Biochemist: Which surface of the target does this binder cover? The target is a kinesin light chain from leotiomyceta, possibly just one domain, and the design is a 72-residue minibinder.

Target: MKLGADHPDTLISMGNLALTYSNQGRWEAAEELEVQVLETRKMKLGADHPDTLTSMGNLASTYSNQGRWEAAEELEVQVLETRKMKLGADHPDILISISNLASTYSNQGR

Starting binder: SEMEKKEEIVLIMIFLAAEEVLELPSEEAQKKALDRYKEHFRKFMFKLGFSEEEYEKYIKYFYEVYEELKNQ

Here is the predicted structure of the unmutated complex.
Amino acid sequence: MKLGADHPDTLISMGNLALTYSNQGRWEAAEELEVQVLETRKMKLGADHPDTLTSMGNLASTYSNQGRWEAAEELEVQVLETRKMKLGADHPDILISISNLASTYSNQGR
Amino acid sequence: SEMEKKEEIVLIMIFLAAEEVLELPSEEAQKKALDRYKEHFRKFMFKLGFSEEEYEKYIKYFYEVYEELKNQ
């Protein structure tokens, strides 16, 4: 097998498996994979890269499903602020970040 | 219900989006952003299963929230 743990195709496969775990309600298993993907993407692509931001959003969603609202919010705010700075406040990807943050606030009962 | 949760999320999104619009430096930029958010909300809400009538109700509310927050 030519693919290493850091290969982009391997990272995509890990993300897909994490999504499967999430759909099964296996949040801790999803978190383990999502942390690995996020840290690898930060190292390889940088913290501001769109794929890194997607990974942060995925991890935040897992945190929210685990009831870790403050951890989820921290990541979601970072993604929102980074997207605003790079894309502009009215870019369609901003609404994605806003929806993630709104979901976390809804779970908190805010 | 699942729809009540979706509605709650949309309501929170409306307030958050209005706050983002108000951070823009001019009323001209804010008006342009409102129109772009209107289009983004439409796509987002239809994916969630909202009707055209429901979308129109919430987008009217979005503009009302913007005006209310602007005048604070």

Structural biologist: It covers a helical face running from target L95 to N107, the preceding loop around D90, and nearby K84. The binder's first helix lies along that face, and its second reaches the loop. Every residue we discuss from 80 upward is the target's, and lower numbers are the binder's. All structures and outcomes here are computed predictions, untested by experiment. Each step starts from the best design so far, and only improvements carry forward.

Biochemist: Take E to A at position 8 and I to F at position 12. Is that variant predicted to lose grip?

Structural biologist: Yes, its predicted grip loosens sharply. E8 hydrogen-bonds to target S106, and I12 rests against A102, Y105 and S106. The variant cannot be placed reliably, so crowding by the larger ring is only a guess.

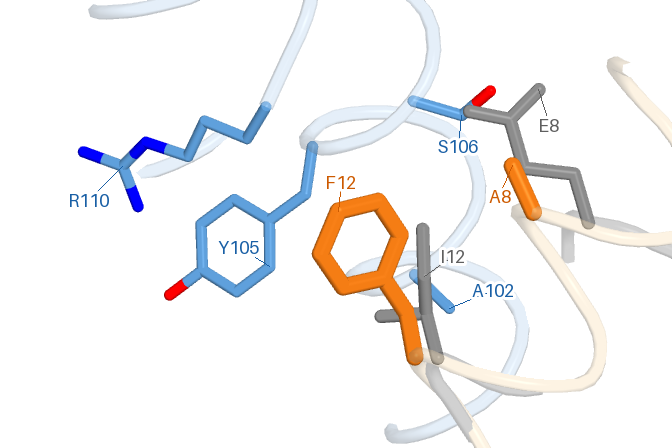
E to A at position 8 and I to F at position 12, with old side chains gray, new ones orange, and target A102, Y105 and S106 blue. Each close-up shows one of several predicted models, with close polar atoms joined by dashes; only those that persist from model to model count as bonds in the text.

Biochemist: How does predicted affinity respond to E to H at position 8, L to D at position 16 and F to L at position 44?

Structural biologist: Predicted affinity falls steeply, and no dependable complex emerges. L16 normally nestles among target I98, L101, A102 and Y105. Burying a charge there is probably costly, though the swaps also alter residues touching S106, L95 and S99.

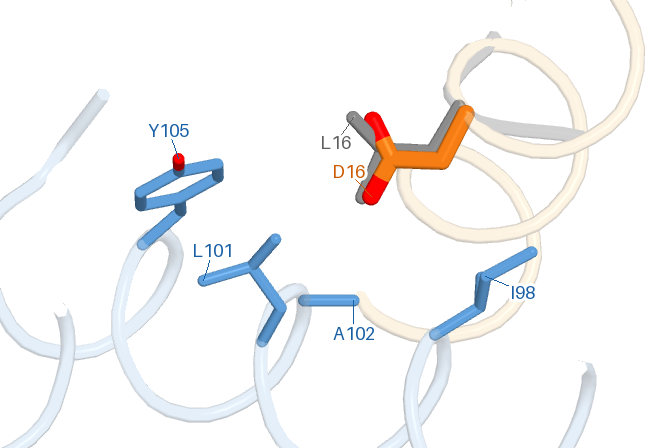
L to D at position 16, laid onto the earlier pose beside target I98, L101, A102 and Y105.

Biochemist: Is weaker binding predicted for E to V at position 23 and F to L at position 41?

Structural biologist: Yes, much weaker binding is predicted. Valine cannot reproduce E23's salt bridge to target K84, and leucine may not reach L95 as F41 does. The variant's placement is too uncertain to check.

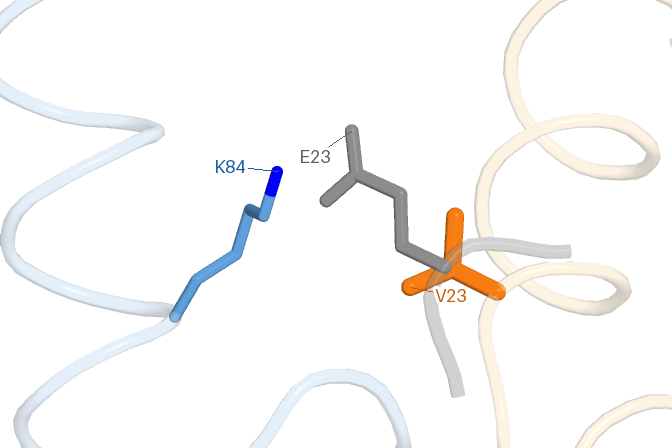
E to V at position 23, near target K84.

Biochemist: Would the modelled grip suffer with A to L at position 17, Y to W at position 37 and I to Y at position 59?

Structural biologist: No, the modelled grip tightens, making this the best design so far. A17 only grazes target I98, whereas leucine lies against both L95 and I98, plausibly filling a hydrophobic gap. Tryptophan moves position 37's hydrogen bond from the backbone of A89 to that of D90, and trades contact with I98 for P92. Position 59, in the third helix, has no lasting target contact either way. All three swaps carry forward, their contributions unresolved.

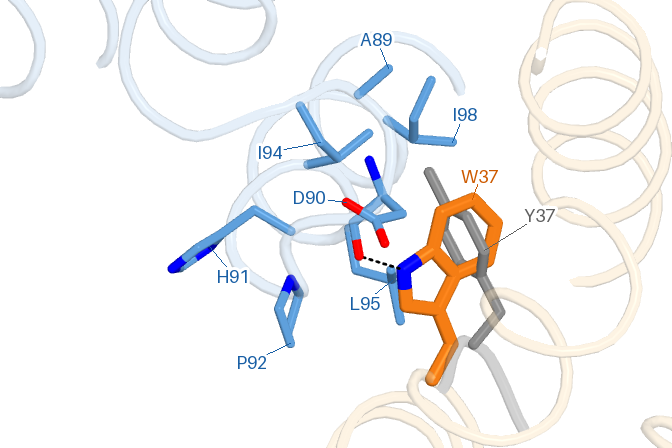
Y to W at position 37, beside target A89, D90, P92, L95 and I98.

Biochemist: Describe the effect of I to L at position 9 and L to Y at position 17.

Structural biologist: Predicted affinity plunges. I9 sits against target S103, and L17 against L95 and I98. Tyrosine may be too bulky or polar for that spot, but there is no trustworthy structure to show it.

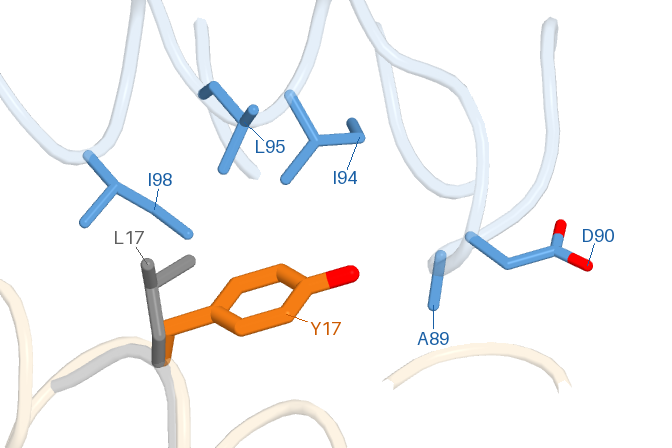
L to Y at position 17, near target I94, L95 and I98.

Biochemist: Is poorer binding expected with M to F at position 13, R to Q at position 36 and F to K at position 44?

Structural biologist: Yes, far poorer binding is expected. Glutamine gives up R36's salt bridge and hydrogen bond to target D90, while positions 13 and 41 both lose L95. K44 gains a hydrogen bond to S99, apparently too little to compensate.

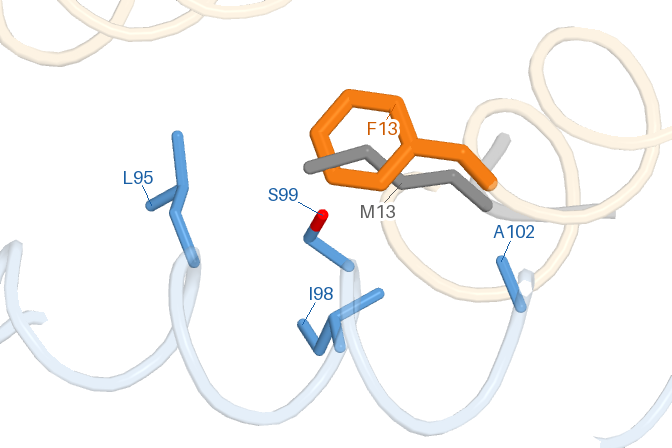
M to F at position 13, beside target L95, I98, S99 and A102.

Biochemist: Would L to E at position 16 and L to Q at position 17 loosen the predicted hold?

Structural biologist: Yes, the predicted hold is far looser, with no reliable bound arrangement. These leucines cover the target's hydrophobic patch around I98. Polar replacements would probably shed water there without finding hydrogen-bond partners.

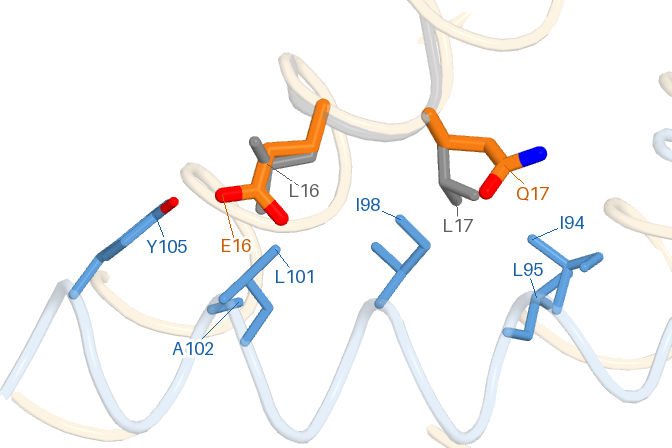
L to E at position 16 and L to Q at position 17, laid onto the earlier pose near target L95, I98, L101 and Y105.

Biochemist: What happens to computed affinity with E to Y at position 8 and L to V at position 17?

Structural biologist: Computed affinity drops heavily. E8's hydrogen bond to target S106 is at stake, and the shorter valine may not span L95 and I98. The new contacts are too uncertain to read.

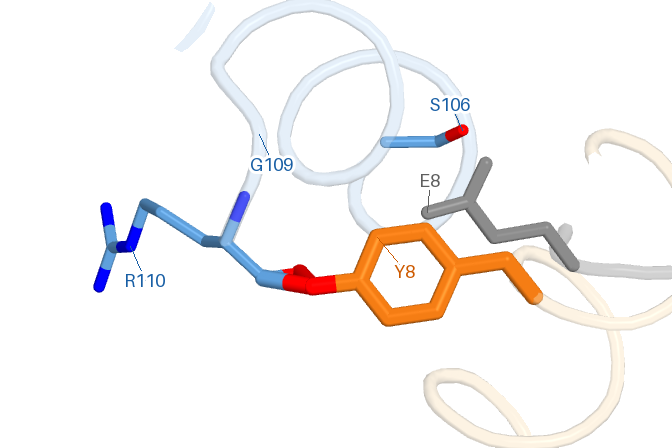
E to Y at position 8, near target S106, G109 and R110.

Biochemist: Is weaker binding predicted for E to Y at position 8, I to N at position 9 and W to F at position 37?

Structural biologist: Yes, predicted binding is much weaker. F37 still touches target D90 but lacks the ring NH to bond to its backbone, and F41 loses L95. Y8 makes no hydrogen bond to S106. N9 supplies one but gives up the packing on S103. Any of these losses could matter.

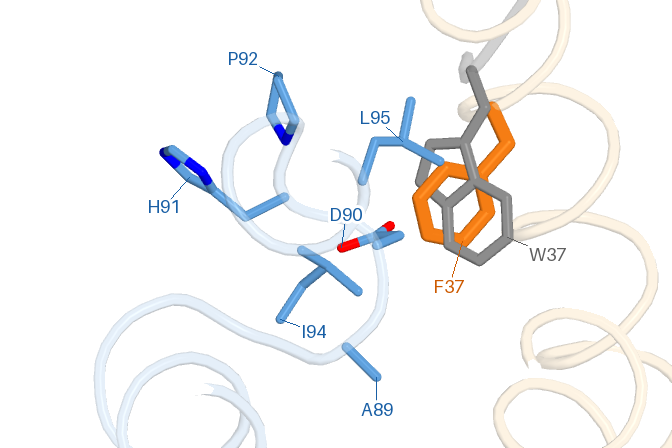
W to F at position 37, beside target D90, P92, I94 and L95.

Biochemist: With A to R at position 33 and R to W at position 36, is the binder expected to lose grip?

Structural biologist: Yes, its modelled grip slackens greatly. Both new residues touch target D90, but neither forms the salt bridge, so a nearby arginine seems no substitute for R36. The binder also shifts, and L16 leaves L101 and A102.

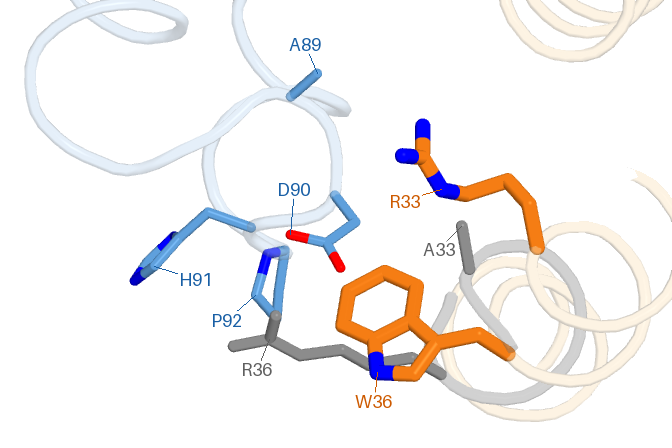
A to R at position 33 and R to W at position 36, beside target D90, H91 and P92.

Biochemist: Describe the change with I to V at position 12, L to I at position 24 and R to M at position 36.

Structural biologist: Predicted affinity falls a long way. The smaller V12 loses target S106, while position 24, in a loop, keeps A89. Uncharged methionine merely brushes D90, and F41 loses L95. The missing charge pair is a plausible contributor.

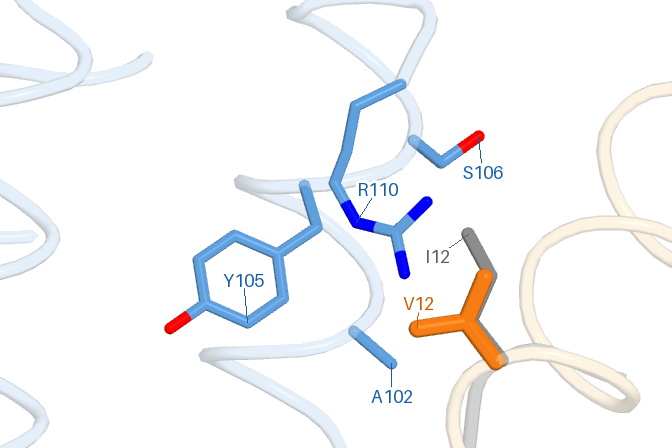
I to V at position 12, near target A102, Y105 and S106.

Biochemist: Are H to A at position 40 and F to Y at position 44 expected to weaken binding?

Structural biologist: No, better binding is expected, and both swaps join the best design so far. H40 touches target P92, whereas alanine touches L95. Y44 stays on S99 with no hydrogen bond evident. Elsewhere, I9 gains A102 and R36 settles against D90, though L24 leaves A89. A smaller residue at 40 may let the helices seat better, but neither swap is tested alone.

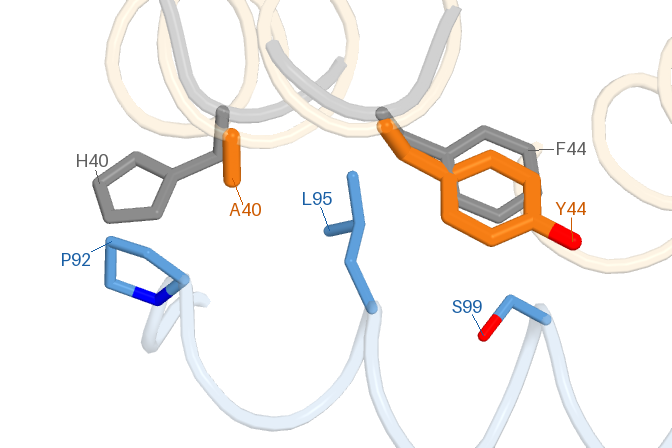
H to A at position 40 and F to Y at position 44, beside target P92, L95 and S99.

Biochemist: Would L to V at position 17 and R to K at position 36 cost any predicted grip?

Structural biologist: Yes, a great deal of predicted grip goes. Lysine keeps the salt bridge to target D90, but V17 and F41 lose L95, although M13 picks it up. Preserving the charge pair is evidently not enough, and either leucine's reach or arginine's shape may matter.

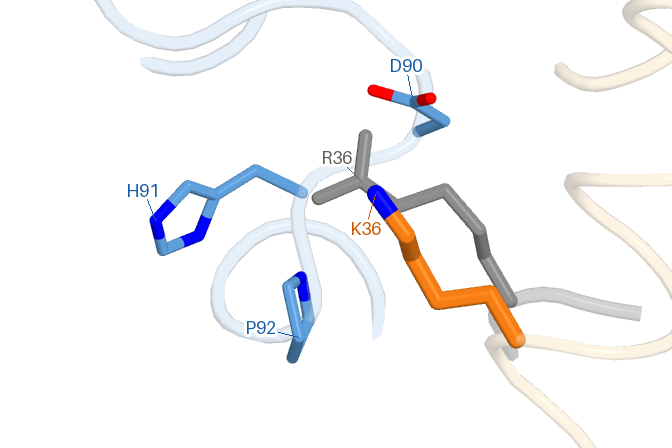
R to K at position 36, near target D90, H91 and P92.

Biochemist: How does predicted affinity change with K to R at position 32, R to N at position 36 and F to L at position 41?

Structural biologist: Predicted affinity falls. Target D90 loses its salt bridge, its hydrogen bond from W37 and its faint contact with position 32, while L41 hardly reaches L95. W37 gains H91 and P92, but the contacts don't clearly explain why this loss is milder than the previous one.

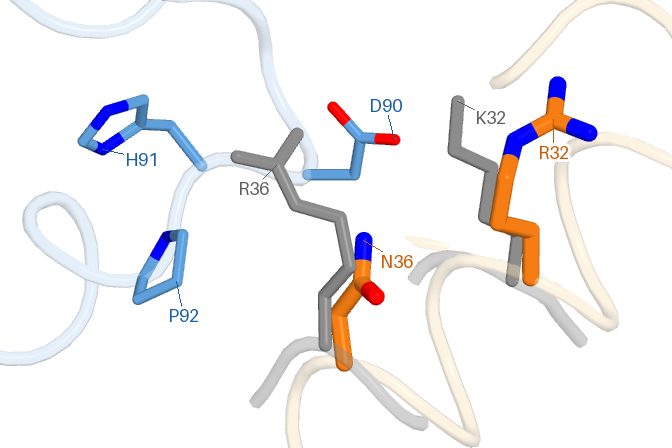
K to R at position 32 and R to N at position 36, near target D90, H91 and P92.

Biochemist: Is weaker binding predicted for E to K at position 23, K to R at position 32 and L to Q at position 48?

Structural biologist: No, comparable binding is predicted, so the best design so far stays. By now E23 only skims target K84, which may be why a like charge is tolerated there. R32 and Q48 make no sustained target contact. E8 also lets go of S106 without an evident net cost.

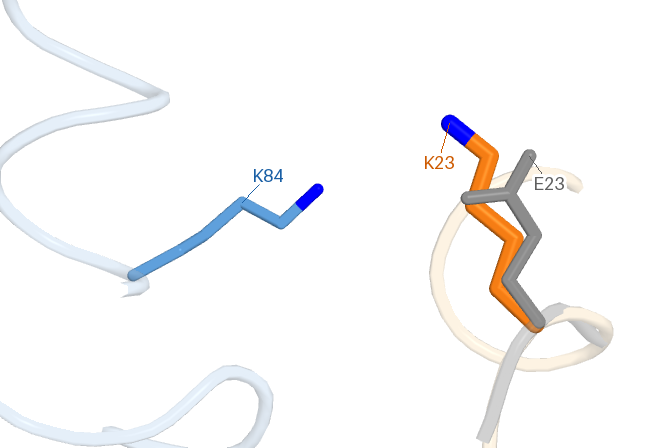
E to K at position 23, near target K84.

Biochemist: Would the computed grip slip with E to K at position 8, E to R at position 20 and F to L at position 41?

Structural biologist: Yes, the computed grip loosens severely. E20 pairs with target K84, despite lying near E81, and arginine probably turns that attraction into repulsion. The hydrogen bonds from positions 8 and 37 also vanish, and L41 scarcely meets L95.

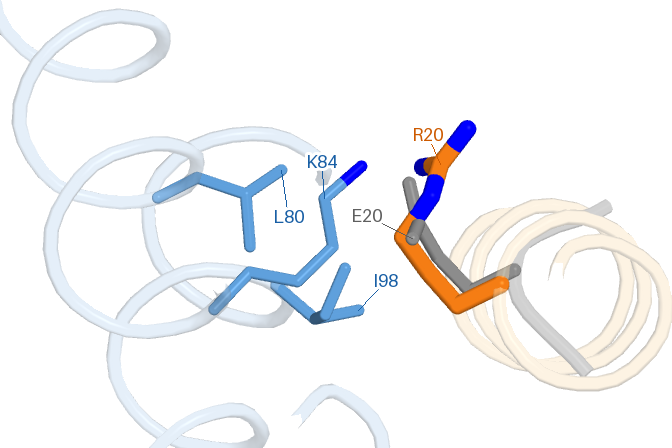
E to R at position 20, beside target L80, K84 and I98.

Biochemist: Describe the effect of K to R at position 32, R to N at position 36 and Y to H at position 58.

Structural biologist: Predicted affinity declines. Position 32 still just grazes target D90, and 58 has no stable target contact. The likeliest cause is that short, neutral asparagine cannot make the salt bridge to D90.

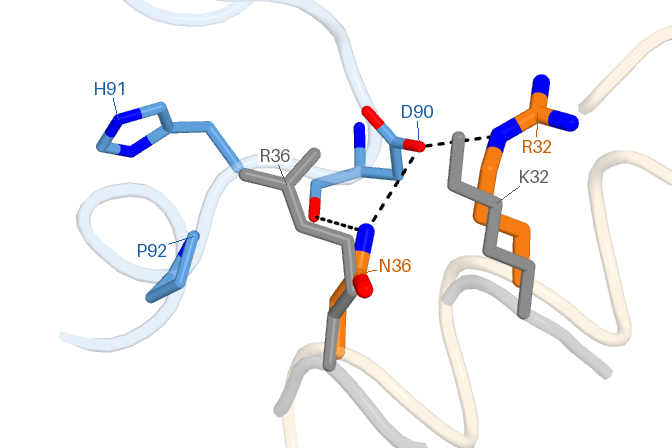
K to R at position 32 and R to N at position 36, beside target D90, H91 and P92.

Biochemist: Is poorer binding expected with I to E at position 9 and I to F at position 12?

Structural biologist: Yes, far poorer binding is expected. Both positions keep their target neighbours, so the contacts explain little, though E8 loses S106 and M13 loses A102. A charge against A102, or a ring too large to sit flush, could be responsible.

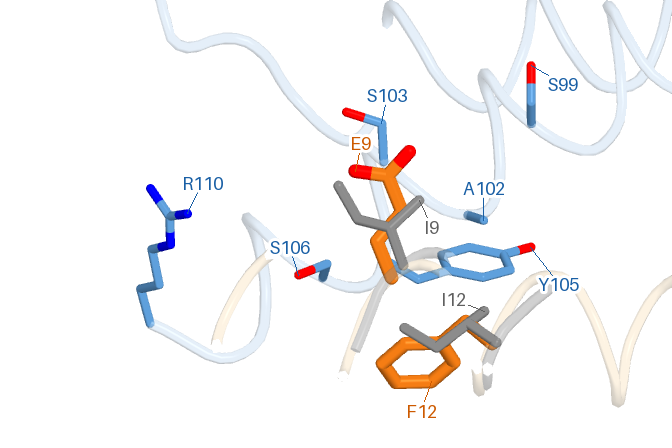
I to E at position 9 and I to F at position 12, near target A102, S103, Y105 and S106.

Biochemist: Would K to H at position 5 and R to Y at position 36 loosen the predicted grip?

Structural biologist: Yes, the predicted grip is much looser. Position 5's hydrogen bond moves from target N107 to S106. Y36 leans on P92 instead of pairing with D90, again suggesting that this aspartate favors a positive partner.

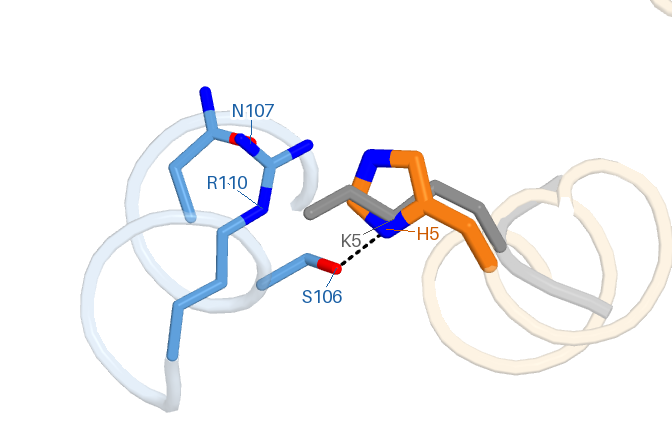
K to H at position 5, beside target S106, N107 and R110.

Biochemist: Which design comes out best overall?

Structural biologist: The one carrying A to L at position 17, Y to W at position 37, H to A at position 40, F to Y at position 44 and I to Y at position 59. It is predicted to bind better than the start, with a confidently modelled interface.

Final binder: SEMEKKEEIVLIMIFLLAEEVLELPSEEAQKKALDRWKEAFRKYMFKLGFSEEEYEKYYKYFYEVYEELKNQ

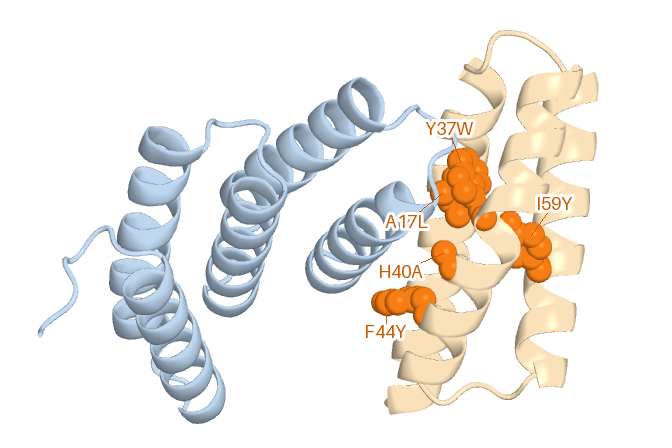
The final complex, with the target pale blue, the binder pale orange and side chains that differ from the start as orange spheres.

Biochemist: So what does this target want from a binder?

Structural biologist: Every step combines swaps, so individual preferences are inferences. Along the target helix, the predictions favor hydrophobic, non-aromatic side chains: I9, I12, M13, L16 and L17, covering the face from L95 to Y105. On the binder's second helix they favor a small A40 and an aromatic F41 against L95, with Y44 over S99.

Around that core, they favor R36 pairing with target D90, W37 donating a hydrogen bond to the D90 backbone, and an acidic E20 facing K84. Polar K5 and E8 meet N107 and S106, although E8's contact seems dispensable. Positions 23, 32 and 48 look tolerant.

The predictions argue against charges at 9 or 16, aromatic rings at 12, 13 or 17, shorter side chains at 12, 17 or 41, a positive charge at 20, and replacing R36.